Side-chain edits in a minibinder against a bacterial thioesterase domain-containing protein

The target was a bacterial thioesterase domain-containing protein.

Target sequence: MTMTHELGLHLNGLEQLQIMLDQDLRCPIAKTLDIKMVEAEDGRAVFEATPDKHLYNPNYFVHGGFSATMMDFACGYASMSKIPAGKSVSTIDLKVSYHRPINKDTGLLRAEGIVTSSGKRVIFSEAKLTDQDGRLYVSATSSVLVFNLE

Starting binder sequence: GESTYQKIRRKGLSRIKSLAKWESKKATPEEAKEIWALAAKHAKAFQKELEAYRKANGIDADDVDGMTKEQTKAGRRIASRNYVEAYNAVQNR

Folding the sequences together gives this model.
Amino acid sequence: MTMTHELGLHLNGLEQLQIMLDQDLRCPIAKTLDIKMVEAEDGRAVFEATPDKHLYNPNYFVHGGFSATMMDFACGYASMSKIPAGKSVSTIDLKVSYHRPINKDTGLLRAEGIVTSSGKRVIFSEAKLTDQDGRLYVSATSSVLVFNLE
Amino acid sequence: GESTYQKIRRKGLSRIKSLAKWESKKATPEEAKEIWALAAKHAKAFQKELEAYRKANGIDADDVDGMTKEQTKAGRRIASRNYVEAYNAVQNR
């Protein structure tokens, strides 16, 4: 049983994302980390978060794993927007580059994921994590496997 | 052209109809009757709620640019919530 099963196997990926966006339906890790999808379009997905001290690493910056999770959401959901009904995506790889440290004073972060190449079995994407001034904190590339749910 | 209001209404109704069509493929004639009845009930509820929203906000249904970004978001939330309710009702019948 997956979120796709709870929304309907007849829905393509973009339809699922749009319902999830409109109803604020978040998977468990997104709830835990307070990551919210704010835009979903064909080949594009945007997430926002305002991380605080509870996400700090030992150097008291926002943990790189949190940023990687935002990049994985942005890339993965952008890719999911491209698939037909009855399929899903699973991450093959995610390469994350950390450009600037993030702390509680950084404020609202926006992760924008965009599909760069869409094939039948593999979809490639990239993502950027920026603040409200457009300053770049993290960038990523990713590929996902397209697989049948049934 | 089709206004934003008309598009939200059309897509919302189409999504509920597609649900009933899909679920009816694997159903007996009696079950299919129930599925379509539930879909019709929820489609009616969706249309009523969306129309109430339109009237309360002074939206001209035929104006191509008659809805703001926030109104568009609210209309889409009405459509998606009614779909989820229809889907759950069909699954739990």

Nothing here was measured; every structure and outcome is a computed prediction.

1. Changing binder arginine 77 to asparagine was expected to leave binding about as it was. Both residues, on helix 3, hydrogen-bonded to the backbone of target Asp22 and, through their own backbone, to target Gln23. Packing on Asp22 passed to binder Ser80, which also moved its hydrogen bond there from Gln23. These exchanges apparently balanced, and the starting design remained the baseline, the best design so far.

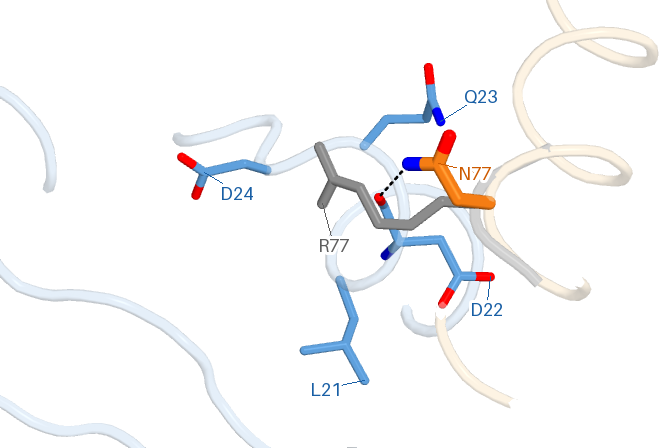
Arginine 77 to asparagine beside target Leu21, Asp22, Gln23 and Asp24, with the old side chain gray, the new one orange and target residues blue. Dashes in these pictures mark polar contacts in a single prediction; the text counts only contacts that most of the models share.

2. Checked in silico, tryptophan 22 to valine looked like a downgrade. The tryptophan, on helix 1, had rested against target His10, whereas the mutant could not be placed on the target with confidence. A small branched side chain probably could not replace the broad indole surface. The edit was dropped.

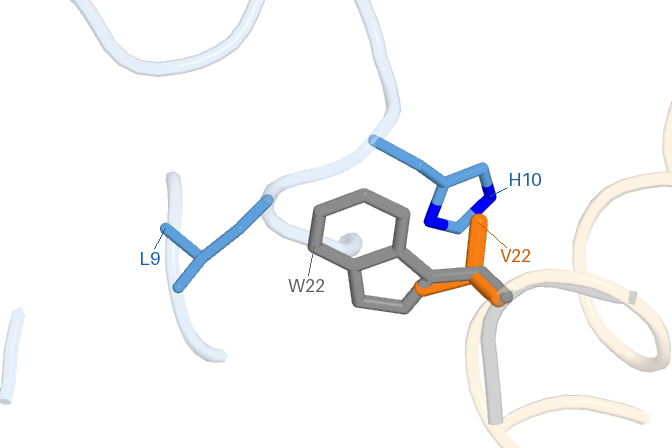
Tryptophan 22 to valine, laid onto the earlier design's pose, with target Leu9 and His10.

3. Introducing leucine 19 to methionine, tyrosine 83 to leucine and tyrosine 87 to phenylalanine together decreased predicted affinity. In the baseline, binder Leu19 lay against target His10. On helix 3, binder Tyr83 hydrogen-bonded to that histidine and the backbone of target Leu7, and binder Tyr87 to the backbone of target His5. The mutant had no reliable pose and was discarded. Losing both tyrosine hydroxyls was a plausible cause, though this mutant did not separate the edits.

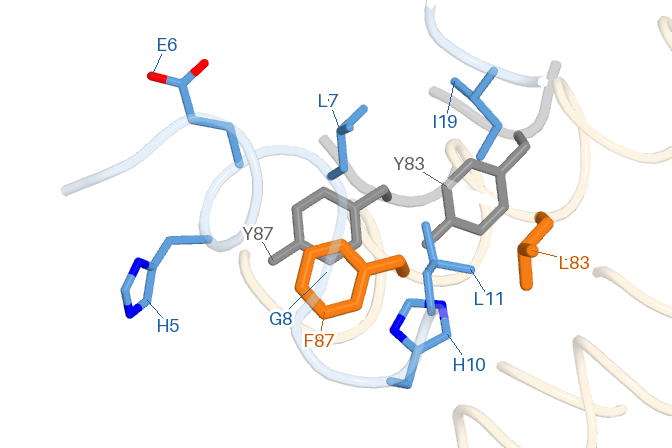
Tyrosine 87 to phenylalanine and tyrosine 83 to leucine, with target His5 through Gly8, His10, Leu11 and Ile19.

4. Judged against the baseline, leucine 19 to methionine alone conferred improved predicted binding. Both side chains reached from helix 1 to target His10, so the gain may have come from a better fit of the flexible, polarizable thioether against the ring. The result also pointed to the tyrosine edits as the liability in the preceding mutant. This design became the baseline.

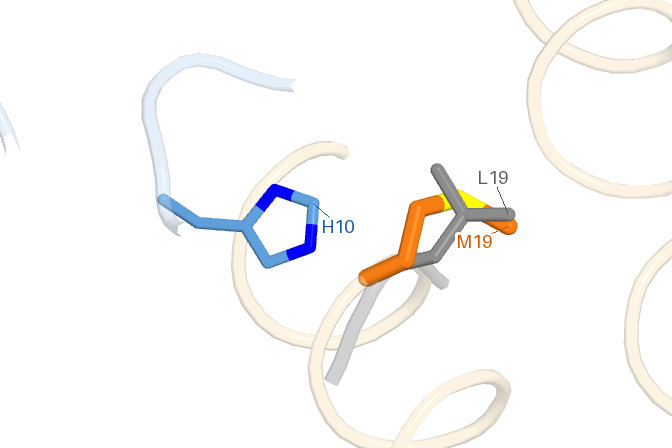
Leucine 19 to methionine beside target His10.

5. With arginine 15 changed to leucine, the binder was predicted to outperform the baseline. The arginine, on helix 1, had packed against target Ile19, while leucine only grazed target His10, Leu11 and Glu15. Such light contacts did not explain the gain, although removing a charge beside a hydrophobic patch may have helped. Leu15 was carried forward with Met19.

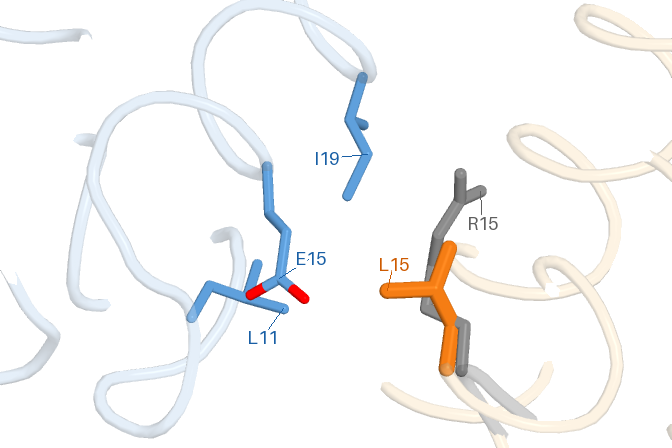
Arginine 15 to leucine, with target Leu11, Glu15 and Ile19.

6. Combining leucine 15 to phenylalanine, arginine 76 to tyrosine and arginine 81 to serine was expected to weaken binding greatly. The phenylalanine settled against target Glu15, while binder positions 76 and 81 on helix 3 stayed in marginal contact with target Asp22 and Gln23, respectively. The binder shifted, and its Arg77 lost the backbone hydrogen bond to Gln23. The bulky phenyl ring might have displaced it, but no single edit could be blamed, and none was kept.

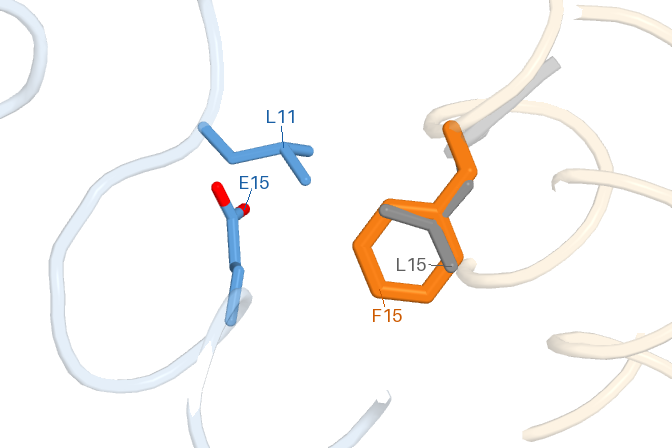
Leucine 15 to phenylalanine, with target Leu11 and Glu15.

7. In silico, serine 80 to methionine looked like a severe downgrade. The serine had fitted against target Ile19 and Gln23 and hydrogen-bonded to the latter. Methionine touched both and added target Asp22, but lost the bond. The site seemed to suit a small polar group better than a long nonpolar one, and serine stayed.

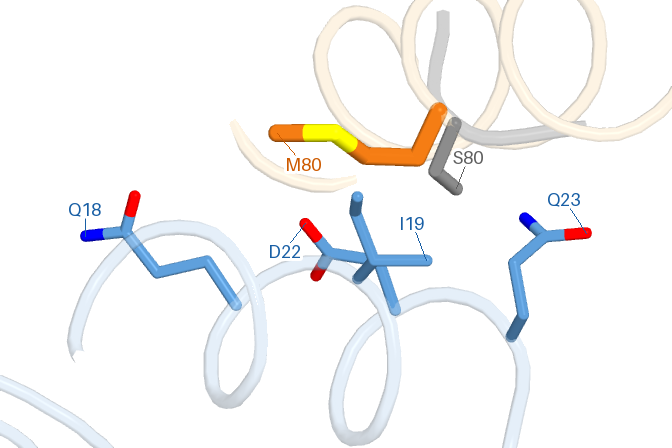
Serine 80 to methionine among target Gln18, Ile19, Asp22 and Gln23.

8. Changing tyrosine 83 to valine sharply decreased computed affinity. Besides its hydrogen bonds to target Leu7 and His10, the tyrosine had packed against target His10, Leu11 and Ile19. Valine scarcely reached His10, and new packing of binder Tyr87 on that histidine evidently did not compensate. The position appeared to need tyrosine's reach and perhaps its hydroxyl. The baseline stood.

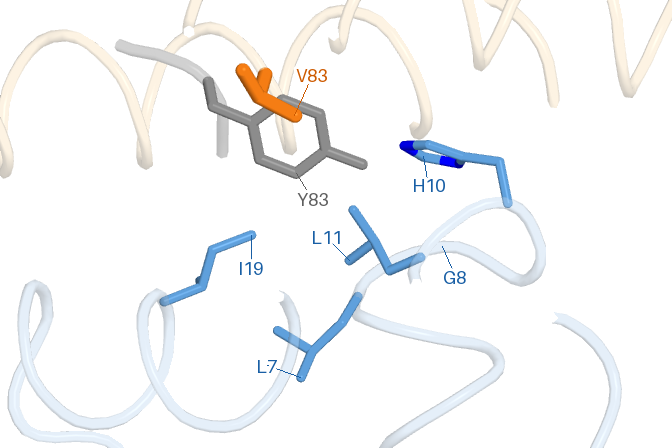
Tyrosine 83 to valine, with target Leu7, Gly8, His10, Leu11 and Ile19.

9. Relative to the baseline, leucine 15 to phenylalanine, methionine 19 to phenylalanine and tyrosine 83 to phenylalanine conferred much poorer predicted binding. All three original residues had lain around target His10, and no dependable pose emerged for the mutant. Crowding by the new rings on helix 1 or loss of the tyrosine's hydrogen bonds could each have contributed. All three edits were set aside.

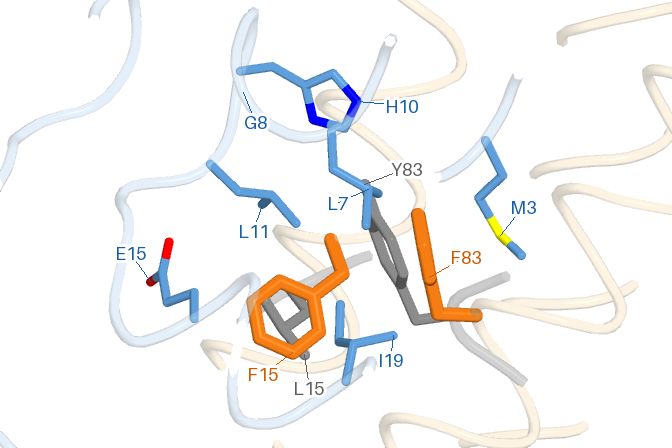
Tyrosine 83 to phenylalanine and leucine 15 to phenylalanine, with target residues including Leu7, His10, Leu11, Glu15 and Ile19.

10. With arginine 77 changed to lysine, the binder roughly matched the baseline in predicted binding. Lysine preserved the positive charge, the packing on target Asp22 and the backbone hydrogen bond to target Gln23. Since asparagine had also been tolerated, the position probably contributed more through its backbone than its charge. The baseline was unchanged.

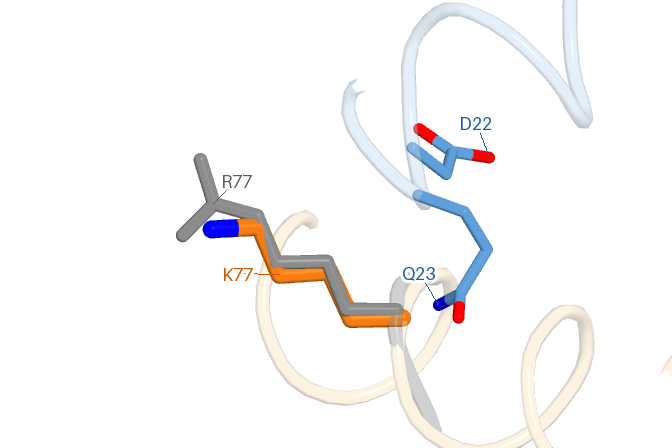
Arginine 77 to lysine beside target Asp22 and Gln23.

11. Tryptophan 22 to leucine was expected to weaken binding substantially. In this baseline the indole covered target Leu9 and His10, whereas leucine met only His10. Together with the valine mutant, this suggested that hydrophobicity alone was insufficient and that a large, flat surface mattered. Tryptophan was retained.

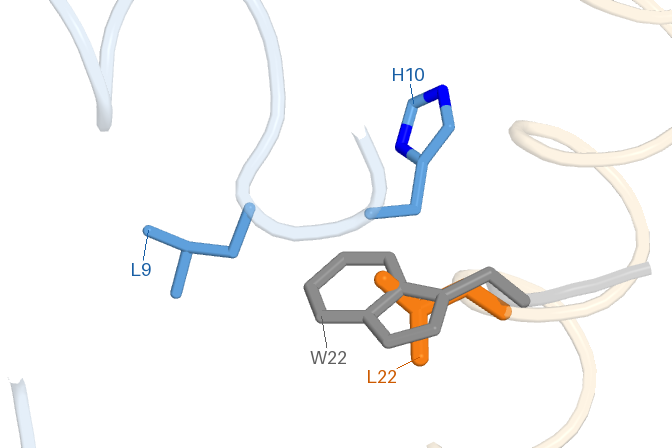
Tryptophan 22 to leucine beside target Leu9 and His10.

12. Modelled together, serine 18 to asparagine, arginine 77 to tyrosine and valine 84 to leucine looked like an upgrade. Binder position 18, on helix 1, gave up a faint contact with target His10. The tyrosine packed on target Gln23 instead of Asp22 and kept the backbone hydrogen bond. On helix 3, where valine had only brushed target Ile19, leucine lay against both Ile19 and Gln23. Fuller packing around this pair was a likely explanation, though no edit could be credited alone. All three entered the baseline.

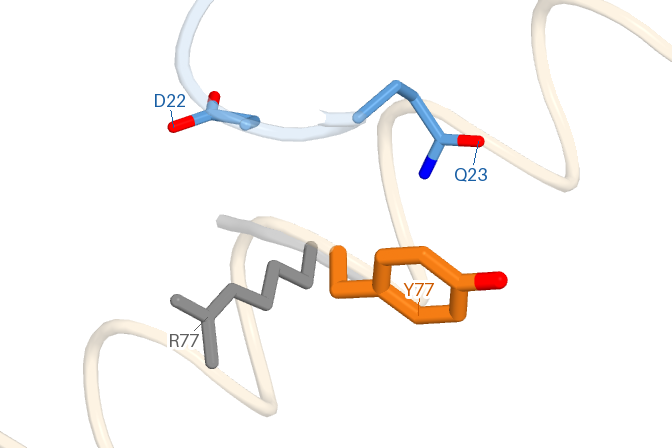
Arginine 77 to tyrosine beside target Asp22 and Gln23.

13. Converting arginine 76 to threonine decreased predicted affinity. The arginine by now rested against target Asp22, and threonine replaced that contact with a hydrogen bond. A long, positively charged side chain beside the carboxylate was perhaps worth more than a bond formed in competition with water. The edit was not adopted.

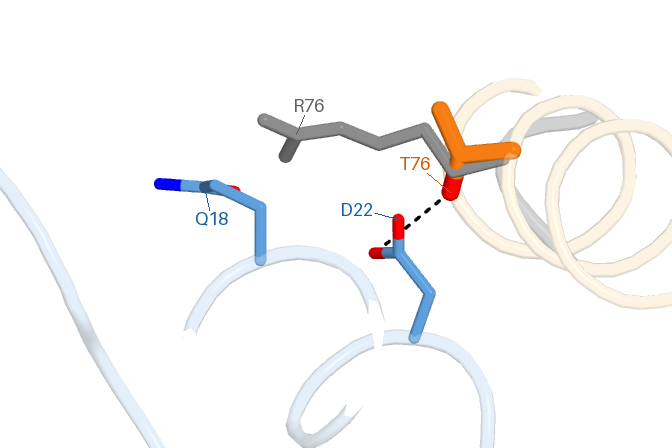
Arginine 76 to threonine, with target Gln18 and Asp22.

14. Compared with the baseline, arginine 81 to serine conferred no clear change in predicted binding. A glancing contact with target Gln23 became a hydrogen bond, without evident benefit. Although the background differed, this suggested that the sixth mutant had suffered mainly from its other edits. The baseline kept its arginine.

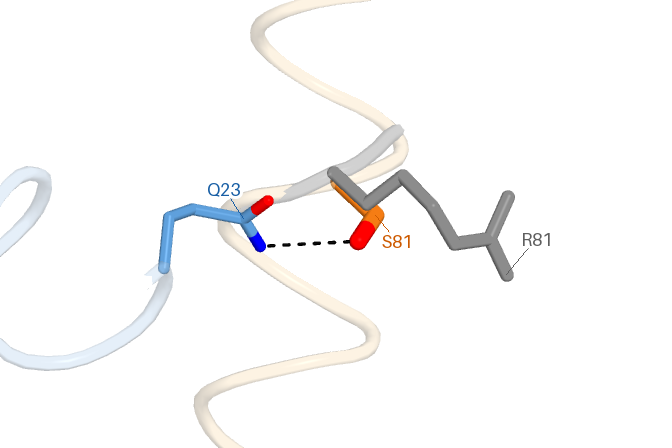
Arginine 81 to serine beside target Gln23.

15. With arginine 76 to asparagine, tyrosine 77 to threonine and leucine 84 to asparagine in place, the binder was predicted to fall far below the baseline. The replaced side chains had together covered target Ile19, Asp22 and Gln23, and the mutant's placement was uncertain. Short polar residues presumably gave up much of that packing, but their separate effects were unresolved. The edits were rejected.

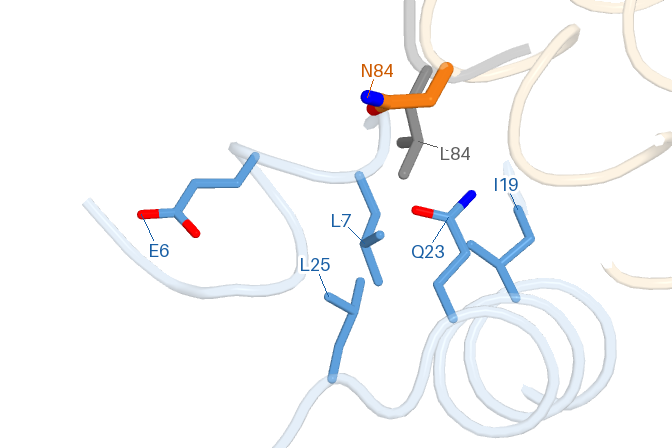
Leucine 84 to asparagine, with target Glu6, Leu7, Ile19, Gln23 and Leu25.

The best design overall was the twelfth mutant, which ranked far above the start and had a confidently predicted interface. It carried arginine 15 to leucine, serine 18 to asparagine, leucine 19 to methionine, arginine 77 to tyrosine and valine 84 to leucine.

Final binder sequence: GESTYQKIRRKGLSLIKNMAKWESKKATPEEAKEIWALAAKHAKAFQKELEAYRKANGIDADDVDGMTKEQTKAGRYIASRNYLEAYNAVQNR

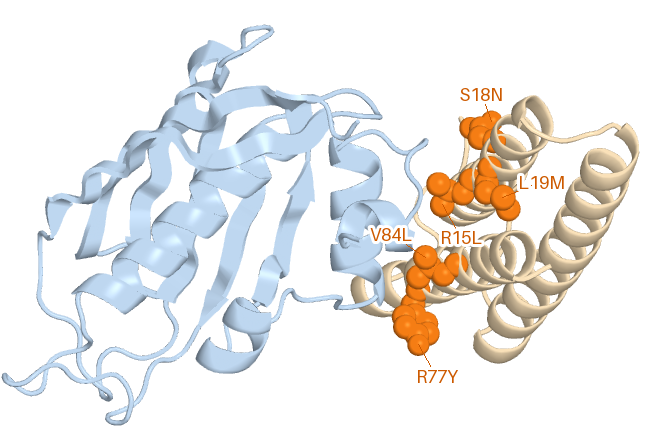
The whole final complex, with the target pale blue, the binder pale orange and side chains that differ from the start as orange spheres.

The predictions favored a binder that surrounded target His10 with a broad tryptophan at position 22, a flexible methionine at 19 and a hydrogen-bonding tyrosine at 83. Nearby, leucine was preferred to arginine at binder position 15. Binder Tyr87 extended the interface along target His5 through Gly8, although it was never edited alone. Against target Ile19, Asp22 and Gln23, the predictions favored a small, hydrogen-bonding serine at binder position 80, arginine at 76, and tyrosine at 77 with leucine at 84, a pair introduced only alongside asparagine at 18. Binder positions 77 and 81 tolerated substitution.

The predictions disfavored smaller aliphatic residues at binder positions 22 and 83, methionine at 80 and threonine at 76. They also disfavored the combinations that put phenylalanine on helix 1 or short polar residues across 76, 77 and 84. A new contact or hydrogen bond did not by itself ensure better predicted binding.